# Varying an antibody against a PepSY domain

The starting design is an antibody Fv modelled against a PepSY domain-containing protein from Cytophagales. The target sequence may represent just one domain.

Target: MEIVGVKEAAKSALNFYRDIYPEIQGELIEEVEYEPEQQVWLITLSFPVENDSQTVAFLQPKMKRRFKVFRINSTTGEVESMKIREFSNESTPV

Starting design: VH: QVQLVQSGAEVKKPGSSVKVSCKASGGTFNSFTLHWVRQAPGQGLEWIGRIIVRDGTTNYNQKFKGRATITADKSTSTAYMELSSLRSEDTAVYYCARLQPPDYPDSHYWGQGTLVTVSS VL: QIQLTQSPSSLSASVGDRVTITCSASSSIVFVYWYQQKPGKAPKAWIYYTDNLESGVPSRFSGSGSGTDYTLTISSLQPEDFATYYCQQNSSGTLTFGGGTKVEIK

Folding the sequences together gives this model.
């Protein structure tokens, strides 16, 4: 049975993401990986959010990116999972 | 902080229509997706539909297609839900709500609810 | 359209009891949200993405599940946990709520 291509897998991740955040803009495909043993695509998407800065004295909030990793069934193209990709409190995703 | 303030209670006759308003303050209304959810007395939550304010896109629960119309007025930061051909089983509290997960700005907020009573 | 079936529809339990509420989907989904609603009030967001507690939610609450089967657990029931709990999912621009589970304190 043929597997769905990376373009179709990425579209599935993007569509699922937009279903959660229908008003969001500026999403990016950050990483793409195929896991043949589990027959899944791993698609990492990011989106911009305003920085939730601990330094409230600054008047120039910076945009930061949050990351989600999607597992896409390579046979059906369906999203199997979405996981938050977070960094520690000492780091800020770029 | 986002606040969602709804119009007051309504008493309606069967066969008529009701239009409930939901005025948003705080946050950026044009960036909102707003949902309408109702709850009949002693019953569970029932999703009616949503509007993506930026482009006016709507999605409806199939049960309400043809009877429910959701709109938004960007100039007044107000969303509306109109339900036509009212029946007694449409008696419910109607909520507008922002139902975004907290990893997105201006997440979960519910309006105070609007009681719509359809008299027999 | 995906249907969510909650069970039980109601339960009574004592303070200190472990309470488990289930939410079953008619077909596979990726996660659920949980809401708490007290009488006369709008629902409050409680758990998002299956197992993440909303801010201010006590740690005695937890969520788990995958595929079609999801749970909300209260490890040690407290009097303030009297409420109705709803699961919710979204797909293809539409939302579905479960029928709710009313938790009563003996």
């Amino acid at each position: 049975m043929e597997i769905v291509g990376v373009k179709e897998a990425a579209k599935s991740a993007l569509n699922f993401y937009r279903d959660i955040y229908p008003e969001i803009q500026g999403e990016l495909i950050e990483e793409v990986e195929y896991e043949p043993e589990q027959q899944v695509w791993l698609i990492t998407l990011s989106f911009p959010v305003e920085n939730d800065s601990q330094t409230v004295a600054f008047l120039q909030p910076k945009m930061k990116r949050r990351f989600k990793v999607f597992r896409i069934n390579s046979t059906t193209g369906e999203v199997e999972s979405m996981k938050i990709r977070e960094f520690s409190n000492e780091s800020t995703p770029v | 902080q986002v606040q969602l303030v709804q119009s007051g209670a309504e008493v309606k006759k069967p066969g008529s229509s009701v239009k409930v308003s939901c005025k948003a303050s705080g946050g950026t209304f044009n960036s909102f997706t707003l949902h309408w959810v109702r709850q009949a007395p002693g019953q569970g939550l029932e999703w009616i539909g949503r509007i993506i304010v930026r482009d006016g896109t709507t999605n409806y629960n199939q049960k309400f297609k043809g009877r429910a119309t959701i709109t938004a007025d960007k100039s007044t930061s107000t969303a509306y839900m109109e339900l036509s051909s009212l029946r007694s089983e449409d008696t419910a509290v109607y909520y507008c709500a922002r139902l975004q997960p907290p990893d997105y700005p201006d997440s979960h907020y519910w309006g105070q609810g609007t009681l719509v009573t359809v008299s027999s | 359209q995906i249907q969510l079936t909650q069970s039980p529809s109601s339960l009574s339990a004592s303070v200190g009891d472990r309470v488990t509420i289930t939410c079953s989907a008619s077909s596979s989904i990726v996660f659920v949200y949980w809401y708490q609603q007290k009488p006369g009030k709008a629902p409050k967001a409680w758990i998002y993405y299956t197992d993440n507690l909303e801010s201010g939610v006590p740690s005695r609450f937890s969520g788990s599940g995958s595929g079609t089967d999801y749970t909300l657990t209260i490890s040690s029931l407290q009097p303030e946990d009297f409420a109705t709990y709803y699961c919710q999912q979204n797909s293809s621009g539409t939302l579905t709520f479960g029928g709710g589970t009313k938790v009563e304190i003996k």

Numbering runs sequentially along each chain. The heavy-chain loops sit over the target's Tyr21–Ile24 loop and reach its Val49 and Lys68. The light-chain loops cover the target helix around Phe16 and Asp19, plus the strand carrying Met82 and Ile84.

Every structure and outcome here comes from computer prediction, with nothing measured in the lab. Each mutant is built from and compared with the current lead, initially this design.

## Light-chain V30Y

Light-chain Val30, in CDR-L1, nestles against target Phe16, Val79, Glu80 and Ser81. Does tyrosine improve predicted binding, or is it a liability?

Result: It's a severe liability. No reliable pose emerges, possibly because the ring is too large for the space valine fills.

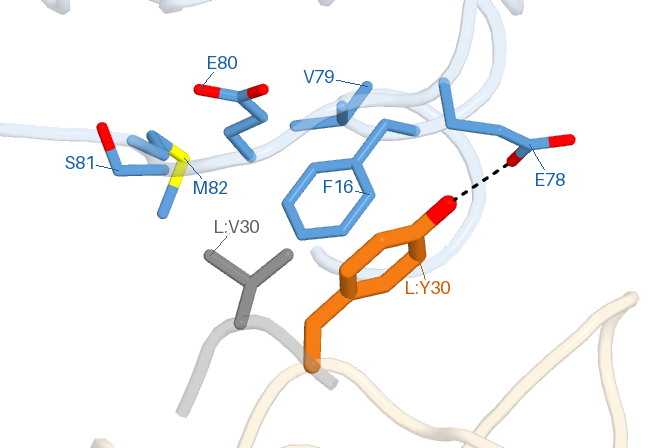
Light-chain V30Y, with the old side chain gray, the new one orange, and target residues including Phe16, Val79 and Ser81 blue. These views use one predicted model apiece and draw its polar contacts as dashes; the text follows the consensus of the predictions, so the two can differ.

## Heavy-chain R98E and Y104R, light-chain Y49N

In CDR-H3, heavy-chain Arg98 forms a salt bridge with target Glu23, while heavy-chain Tyr104 rests on target Tyr21 and Ile24. Light-chain Tyr49 hydrogen-bonds to target Tyr21 and contacts Lys68, Met82 and Ile84. Would these replacements be worth keeping?

Result: No, predicted binding declines sharply. The complex cannot be placed confidently. Putting an acid near target Glu23 and removing two aromatic rings could each contribute.

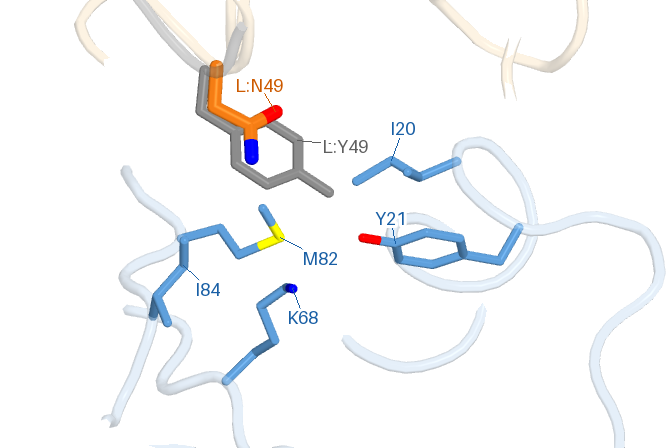
Light-chain Y49N laid onto the earlier pose, near target Tyr21, Lys68, Met82 and Ile84.

## Heavy-chain F32S, light-chain F31L and N90V

Heavy-chain Phe32 grazes target Glu23. Light-chain Phe31 lies against target Phe16, Ile20 and Met82, and light-chain Asn90 brushes target Asp19 and Ile20. Should we expect improvement?

Result: Yes, better binding is expected, and this mutant becomes the current lead. The serine still grazes target Glu23, the leucine contacts target Phe16, and the valine settles against target Asp19. Heavy-chain Gln100 gains a hydrogen bond to target Glu23. Compact nonpolar side chains may suit the helix, though no single replacement can take credit.

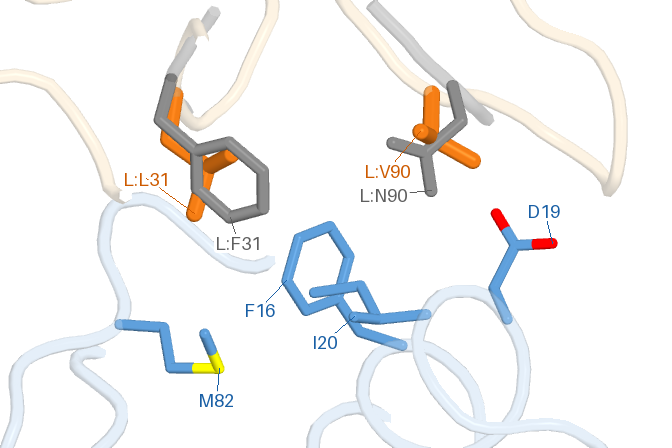
Light-chain F31L and N90V beside target Phe16, Asp19, Ile20 and Met82.

## Heavy-chain R50N

In the current lead, heavy-chain Arg50 of CDR-H2 hydrogen-bonds to the backbone of target Asp19. What happens to predicted binding with asparagine?

Result: It's roughly unchanged, and arginine stays. The shorter side chain makes no lasting target contact, suggesting that this bond contributes little.

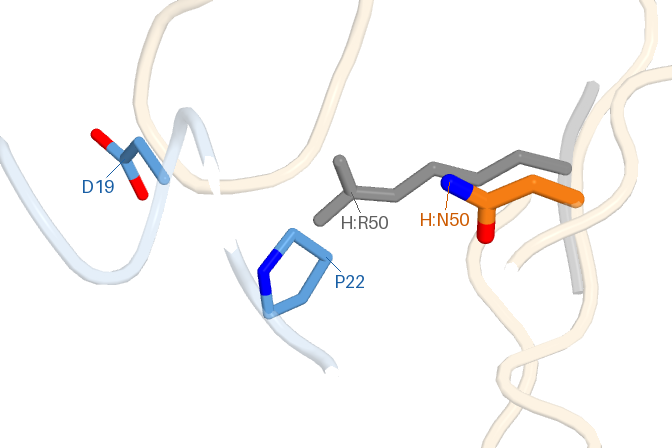
Heavy-chain R50N near target Asp19 and Pro22.

## Heavy-chain S32F, light-chain L31F and N52S

Heavy-chain Ser32 skims target Glu23, and light-chain Leu31 contacts target Phe16. Both return to phenylalanine, while light-chain Asn52, at the edge of target Ile84, becomes serine. Is the prediction better, worse or a tie?

Result: Worse. Light-chain Phe31 reaches target Phe16 and Met82, but the other two positions disengage. Heavy-chain Asp103 gains packing against target Tyr21, while heavy-chain Pro105 loses target Val49 and light-chain Tyr49 loses target Lys68 and Ile84. Those indirect losses may explain the decline.

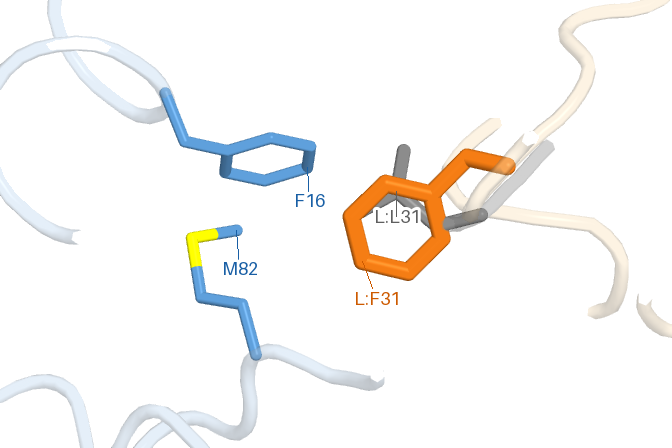
Light-chain L31F beside target Phe16 and Met82.

## Heavy-chain R50K and R54K, light-chain L31E

Heavy-chain Arg50 and Arg54 hydrogen-bond to the target backbone at Asp19 and Glu23, respectively. Light-chain Leu31 leans on target Phe16. What happens with two lysines and a glutamate?

Result: Predicted binding gets much weaker, with no dependable pose. A charge against nonpolar target Phe16 is a plausible cause, although the lysines may also fail to reproduce arginine's bonding geometry.

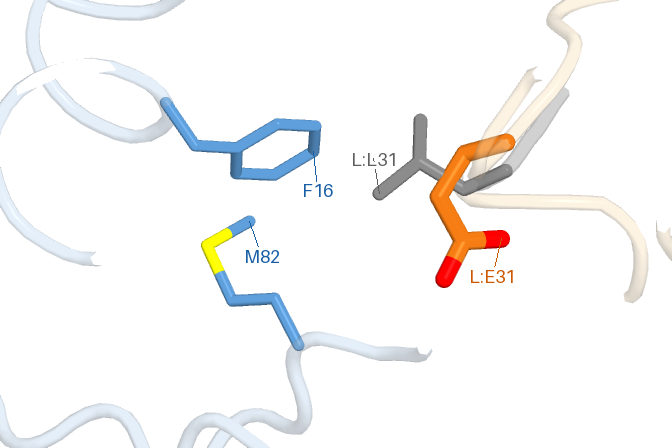
Light-chain L31E beside target Phe16 and Met82.

## Heavy-chain T28P and D103F, light-chain Y48I

Heavy-chain Thr28 has no regular target partner. Heavy-chain Asp103 pairs with target Lys68 and hydrogen-bonds to target Tyr21 and, through backbone, Arg66. Light-chain Tyr48, in the framework, touches target Ile84. Do these replacements help or hurt?

Result: They hurt predicted binding badly. The proline stays clear, the isoleucine loses contact, and the phenylalanine meets target Val49 and Arg66 but cannot form a salt bridge. Heavy-chain Tyr104 and Pro105 also release target Tyr21 and Val49, respectively. The new packing probably cannot repay these losses.

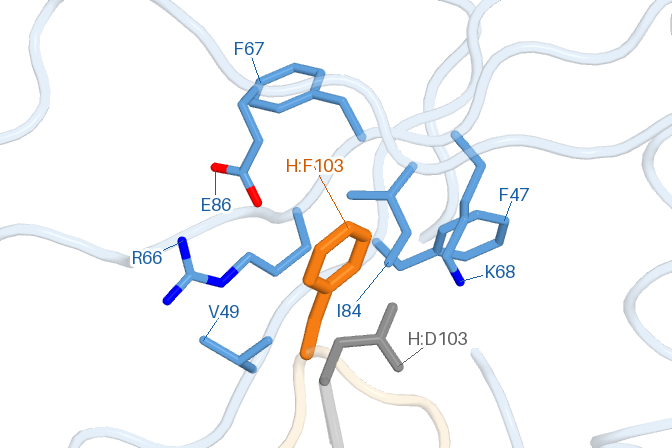
Heavy-chain D103F among target residues including Val49, Arg66 and Lys68.

## Heavy-chain T28R and D103Y, light-chain S92F

Heavy-chain Thr28 sits off the interface, heavy-chain Asp103 engages target Tyr21, Arg66 and Lys68, and light-chain Ser92 makes a backbone hydrogen bond with target Asp19. Would larger residues be worth adopting?

Result: No, modelled binding falls steeply, and the pose is uncertain. Both mutants with an aromatic at heavy-chain 103 fare poorly, which may reflect the missing salt bridge, but neither isolates it.

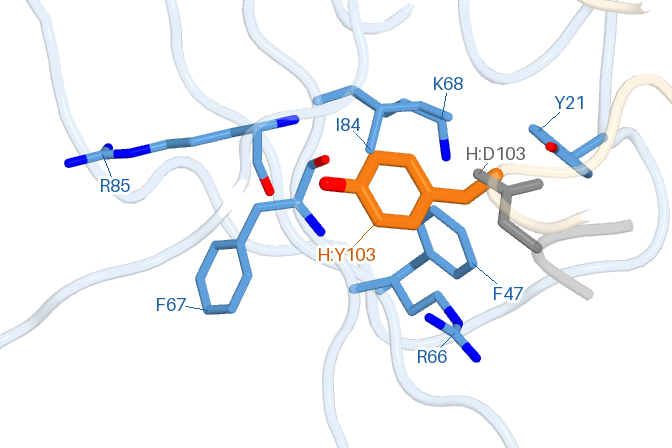
Heavy-chain D103Y laid onto the earlier pose, near target Tyr21, Arg66 and Lys68.

## Heavy-chain P101V and P105E, light-chain N52I

Heavy-chain Pro101 and Pro105 rest on target Tyr21 and Val49, respectively, and light-chain Asn52 just reaches target Ile84. Should we expect this mutant to bind better?

Result: No, expect a decline. The valine and isoleucine make only glancing contact, the glutamate finds no steady partner, and the pose shifts. Heavy-chain Gln100 and Pro102 gain packing, but the former loses its bond to target Glu23, and heavy-chain Asp103 loses its salt bridge. The prolines may hold CDR-H3 in shape.

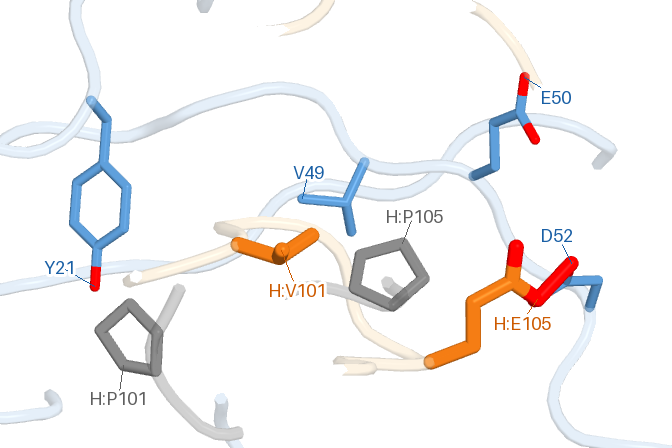
Heavy-chain P105E and P101V with target Tyr21, Val49, Glu50 and Asp52.

## Heavy-chain P101F, light-chain L31I and D51W

Heavy-chain Pro101 contacts target Tyr21, light-chain Leu31 contacts target Phe16, and light-chain Asp51 forms a salt bridge with target Lys83. Does predicted binding go down?

Result: Yes, a long way. The phenylalanine makes a backbone hydrogen bond with target Tyr21, the isoleucine retains target Phe16, and the tryptophan lies along target Lys83. Likely costs include the vanished charge pair and lost packing at heavy-chain Tyr104 and Pro105.

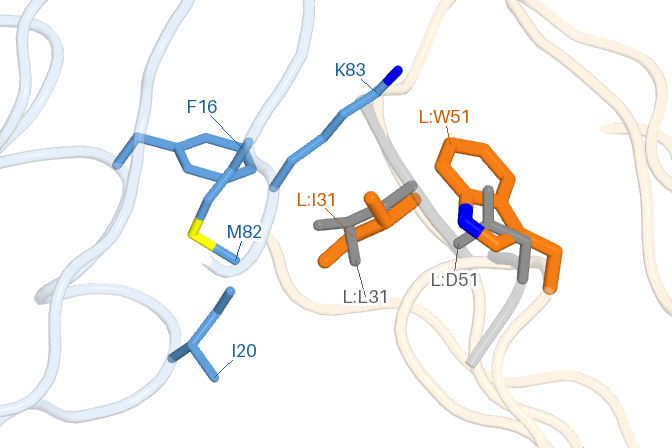
Light-chain L31I and D51W with target Phe16, Ile20, Met82 and Lys83.

## Light-chain V30Y on the current lead

Light-chain Val30 now has leucine as its neighbor and touches target Phe16, Val79 and Ser81. In this setting, is tyrosine predicted to be better, worse or level?

Result: Far worse, again without a trustworthy pose. The smaller neighbor apparently does not make room for the ring.

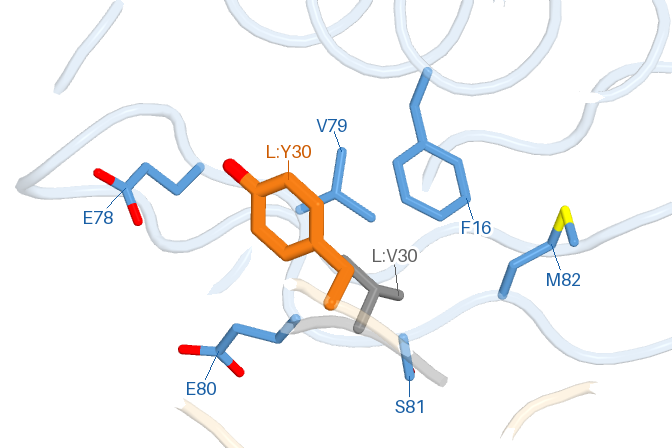
Light-chain V30Y near target Phe16, Val79 and Ser81.

## Light-chain S92G

Light-chain Ser92, in CDR-L3, has a backbone hydrogen bond with target Asp19. What happens if its side chain goes?

Result: Very little changes in predicted binding, and serine stays. Glycine keeps the same bond, which suggests that the backbone does the work here.

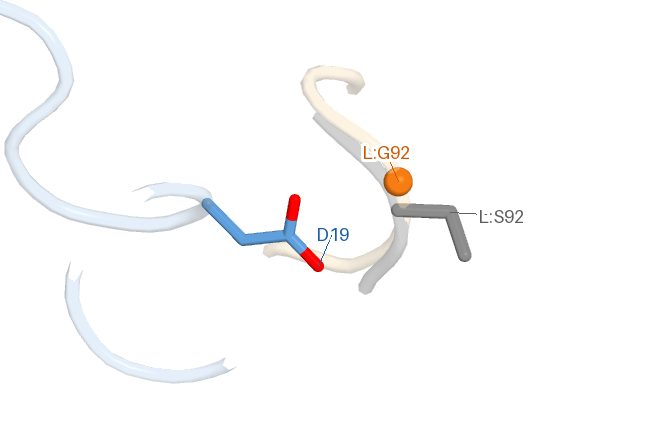
Light-chain S92G beside target Asp19.

## Heavy-chain Q100G

Heavy-chain Gln100, just before two CDR-H3 prolines, hydrogen-bonds to target Glu23. Is glycine an improvement or a liability?

Result: It greatly improves predicted binding, and this mutant becomes the current lead. Glycine only brushes target Tyr21 and Glu23, but its surroundings change. Heavy-chain Pro101 gains target Ile24, heavy-chain Tyr104 trades target Tyr21 for Arg66, and light-chain Tyr33 gains a hydrogen bond to target Tyr21. Glycine's small size or backbone freedom probably lets the loop settle better.

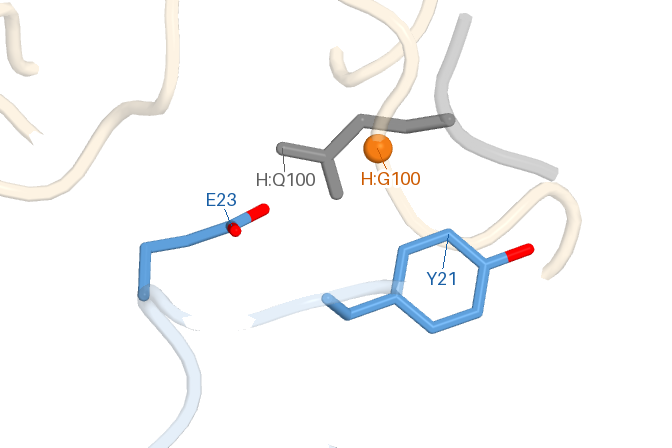
Heavy-chain Q100G beside target Tyr21 and Glu23.

## Heavy-chain I52M and P101L, light-chain L31I

Heavy-chain Ile52 covers target Pro22, heavy-chain Pro101 meets target Tyr21 and Ile24, and light-chain Leu31 now touches target Phe16 and Met82. Are these nonpolar swaps worth keeping?

Result: No, computed binding drops heavily. Both heavy-chain replacements keep their partners, but the light-chain isoleucine makes only faint contact. Heavy-chain Asp103 loses its backbone bond with target Arg66, and heavy-chain Pro105 leaves target Val49. Shape seems to matter as well as hydrophobicity.

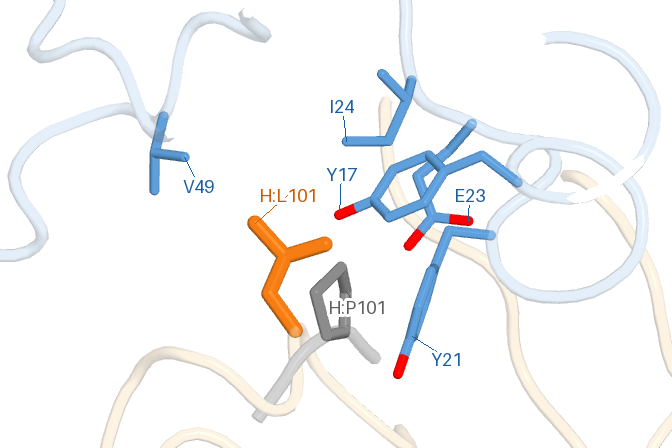
Heavy-chain P101L near target Tyr21, Ile24 and Val49.

## Heavy-chain P102F and P105M, light-chain G93R

Heavy-chain Pro102 skims target Tyr21, heavy-chain Pro105 sits on target Val49, and light-chain Gly93 has a backbone hydrogen bond with target Asp19. Should we expect a gain?

Result: No, weaker binding is expected. The arginine forms a salt bridge with target Asp19, but light-chain Ser92 loses its bond there. The phenylalanine still only skims target Tyr21, and the methionine leaves target Val49. The losses apparently outweigh the new charge pair.

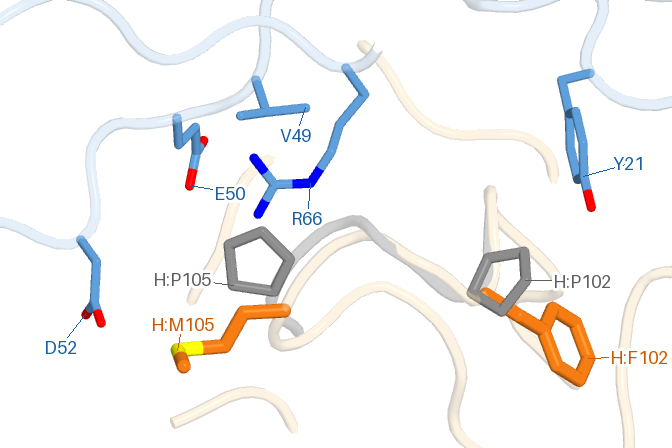
Heavy-chain P105M and P102F near target Tyr21, Val49 and Arg66.

## Heavy-chain L99W and Y104L, light-chain Y33I

Heavy-chain Leu99 grazes target Tyr21, to which light-chain Tyr33 hydrogen-bonds. Heavy-chain Tyr104 fits against target Ile24, Val49 and Arg66 and bonds to the backbone of target Pro48. Does predicted binding fall?

Result: Yes, sharply. The tryptophan adds little contact, the leucine keeps only target Val49, and the isoleucine disengages. Heavy-chain Pro105 also loses its packing. Removing both tyrosines' rings and hydroxyls is a likely cause.

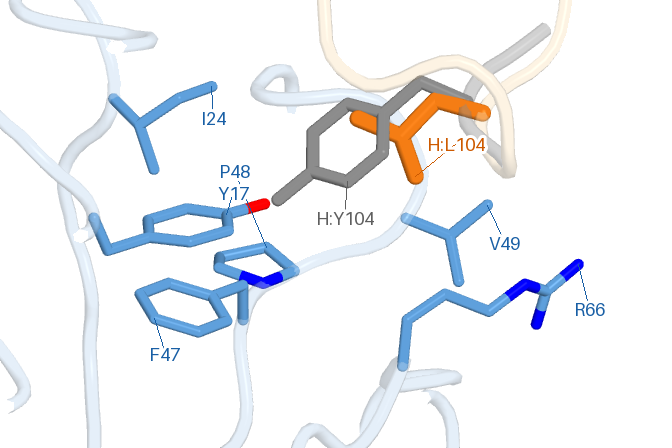
Heavy-chain Y104L among target Ile24, Pro48, Val49 and Arg66.

## What this target wants

The best design carries heavy-chain F32S and Q100G with light-chain F31L and N90V. Its interface is confidently modelled, and it is predicted to bind far better than the start.

Final design: VH: QVQLVQSGAEVKKPGSSVKVSCKASGGTFNSSTLHWVRQAPGQGLEWIGRIIVRDGTTNYNQKFKGRATITADKSTSTAYMELSSLRSEDTAVYYCARLGPPDYPDSHYWGQGTLVTVSS VL: QIQLTQSPSSLSASVGDRVTITCSASSSIVLVYWYQQKPGKAPKAWIYYTDNLESGVPSRFSGSGSGTDYTLTISSLQPEDFATYYCQQVSSGTLTFGGGTKVEIK

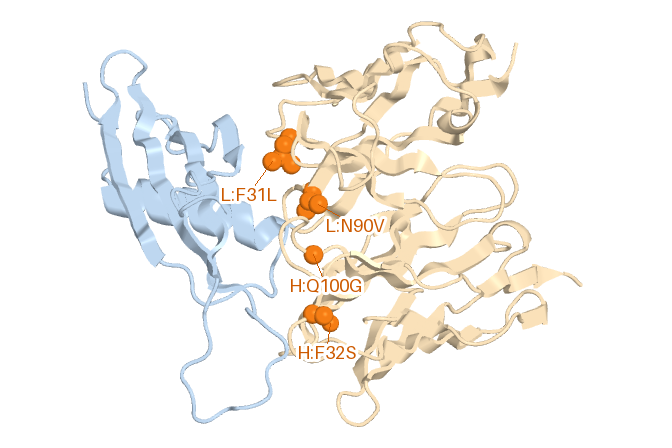
The final complex, with the target pale blue, the binder pale orange, and side chains that differ from the start as orange spheres.

The predictions favor a CDR-H3 shaped around the target's Tyr21 loop and nearby strands. That means glycine at heavy-chain 100, prolines at 101 and 105, aspartate at 103 facing target Lys68, and tyrosine at 104 for both packing and hydrogen bonding.

On the light-chain side, they favor compact nonpolar Val30 and Leu31 against target Phe16. Light-chain Tyr33, Tyr48 and Tyr49 together cover target Tyr21, Met82 and Ile84, while light-chain Asp51 pairs with target Lys83. Light-chain 92 and 93 hold target Asp19 through backbone bonds. Light-chain 92 tolerates glycine, and heavy-chain 50 tolerates asparagine.

The predictions disfavor tyrosine at light-chain 30 most clearly. They also argue against a charge at light-chain 31, aromatics at heavy-chain 103, and replacing the interface prolines or tyrosines, though that evidence comes from combined replacements and is less certain for any one position.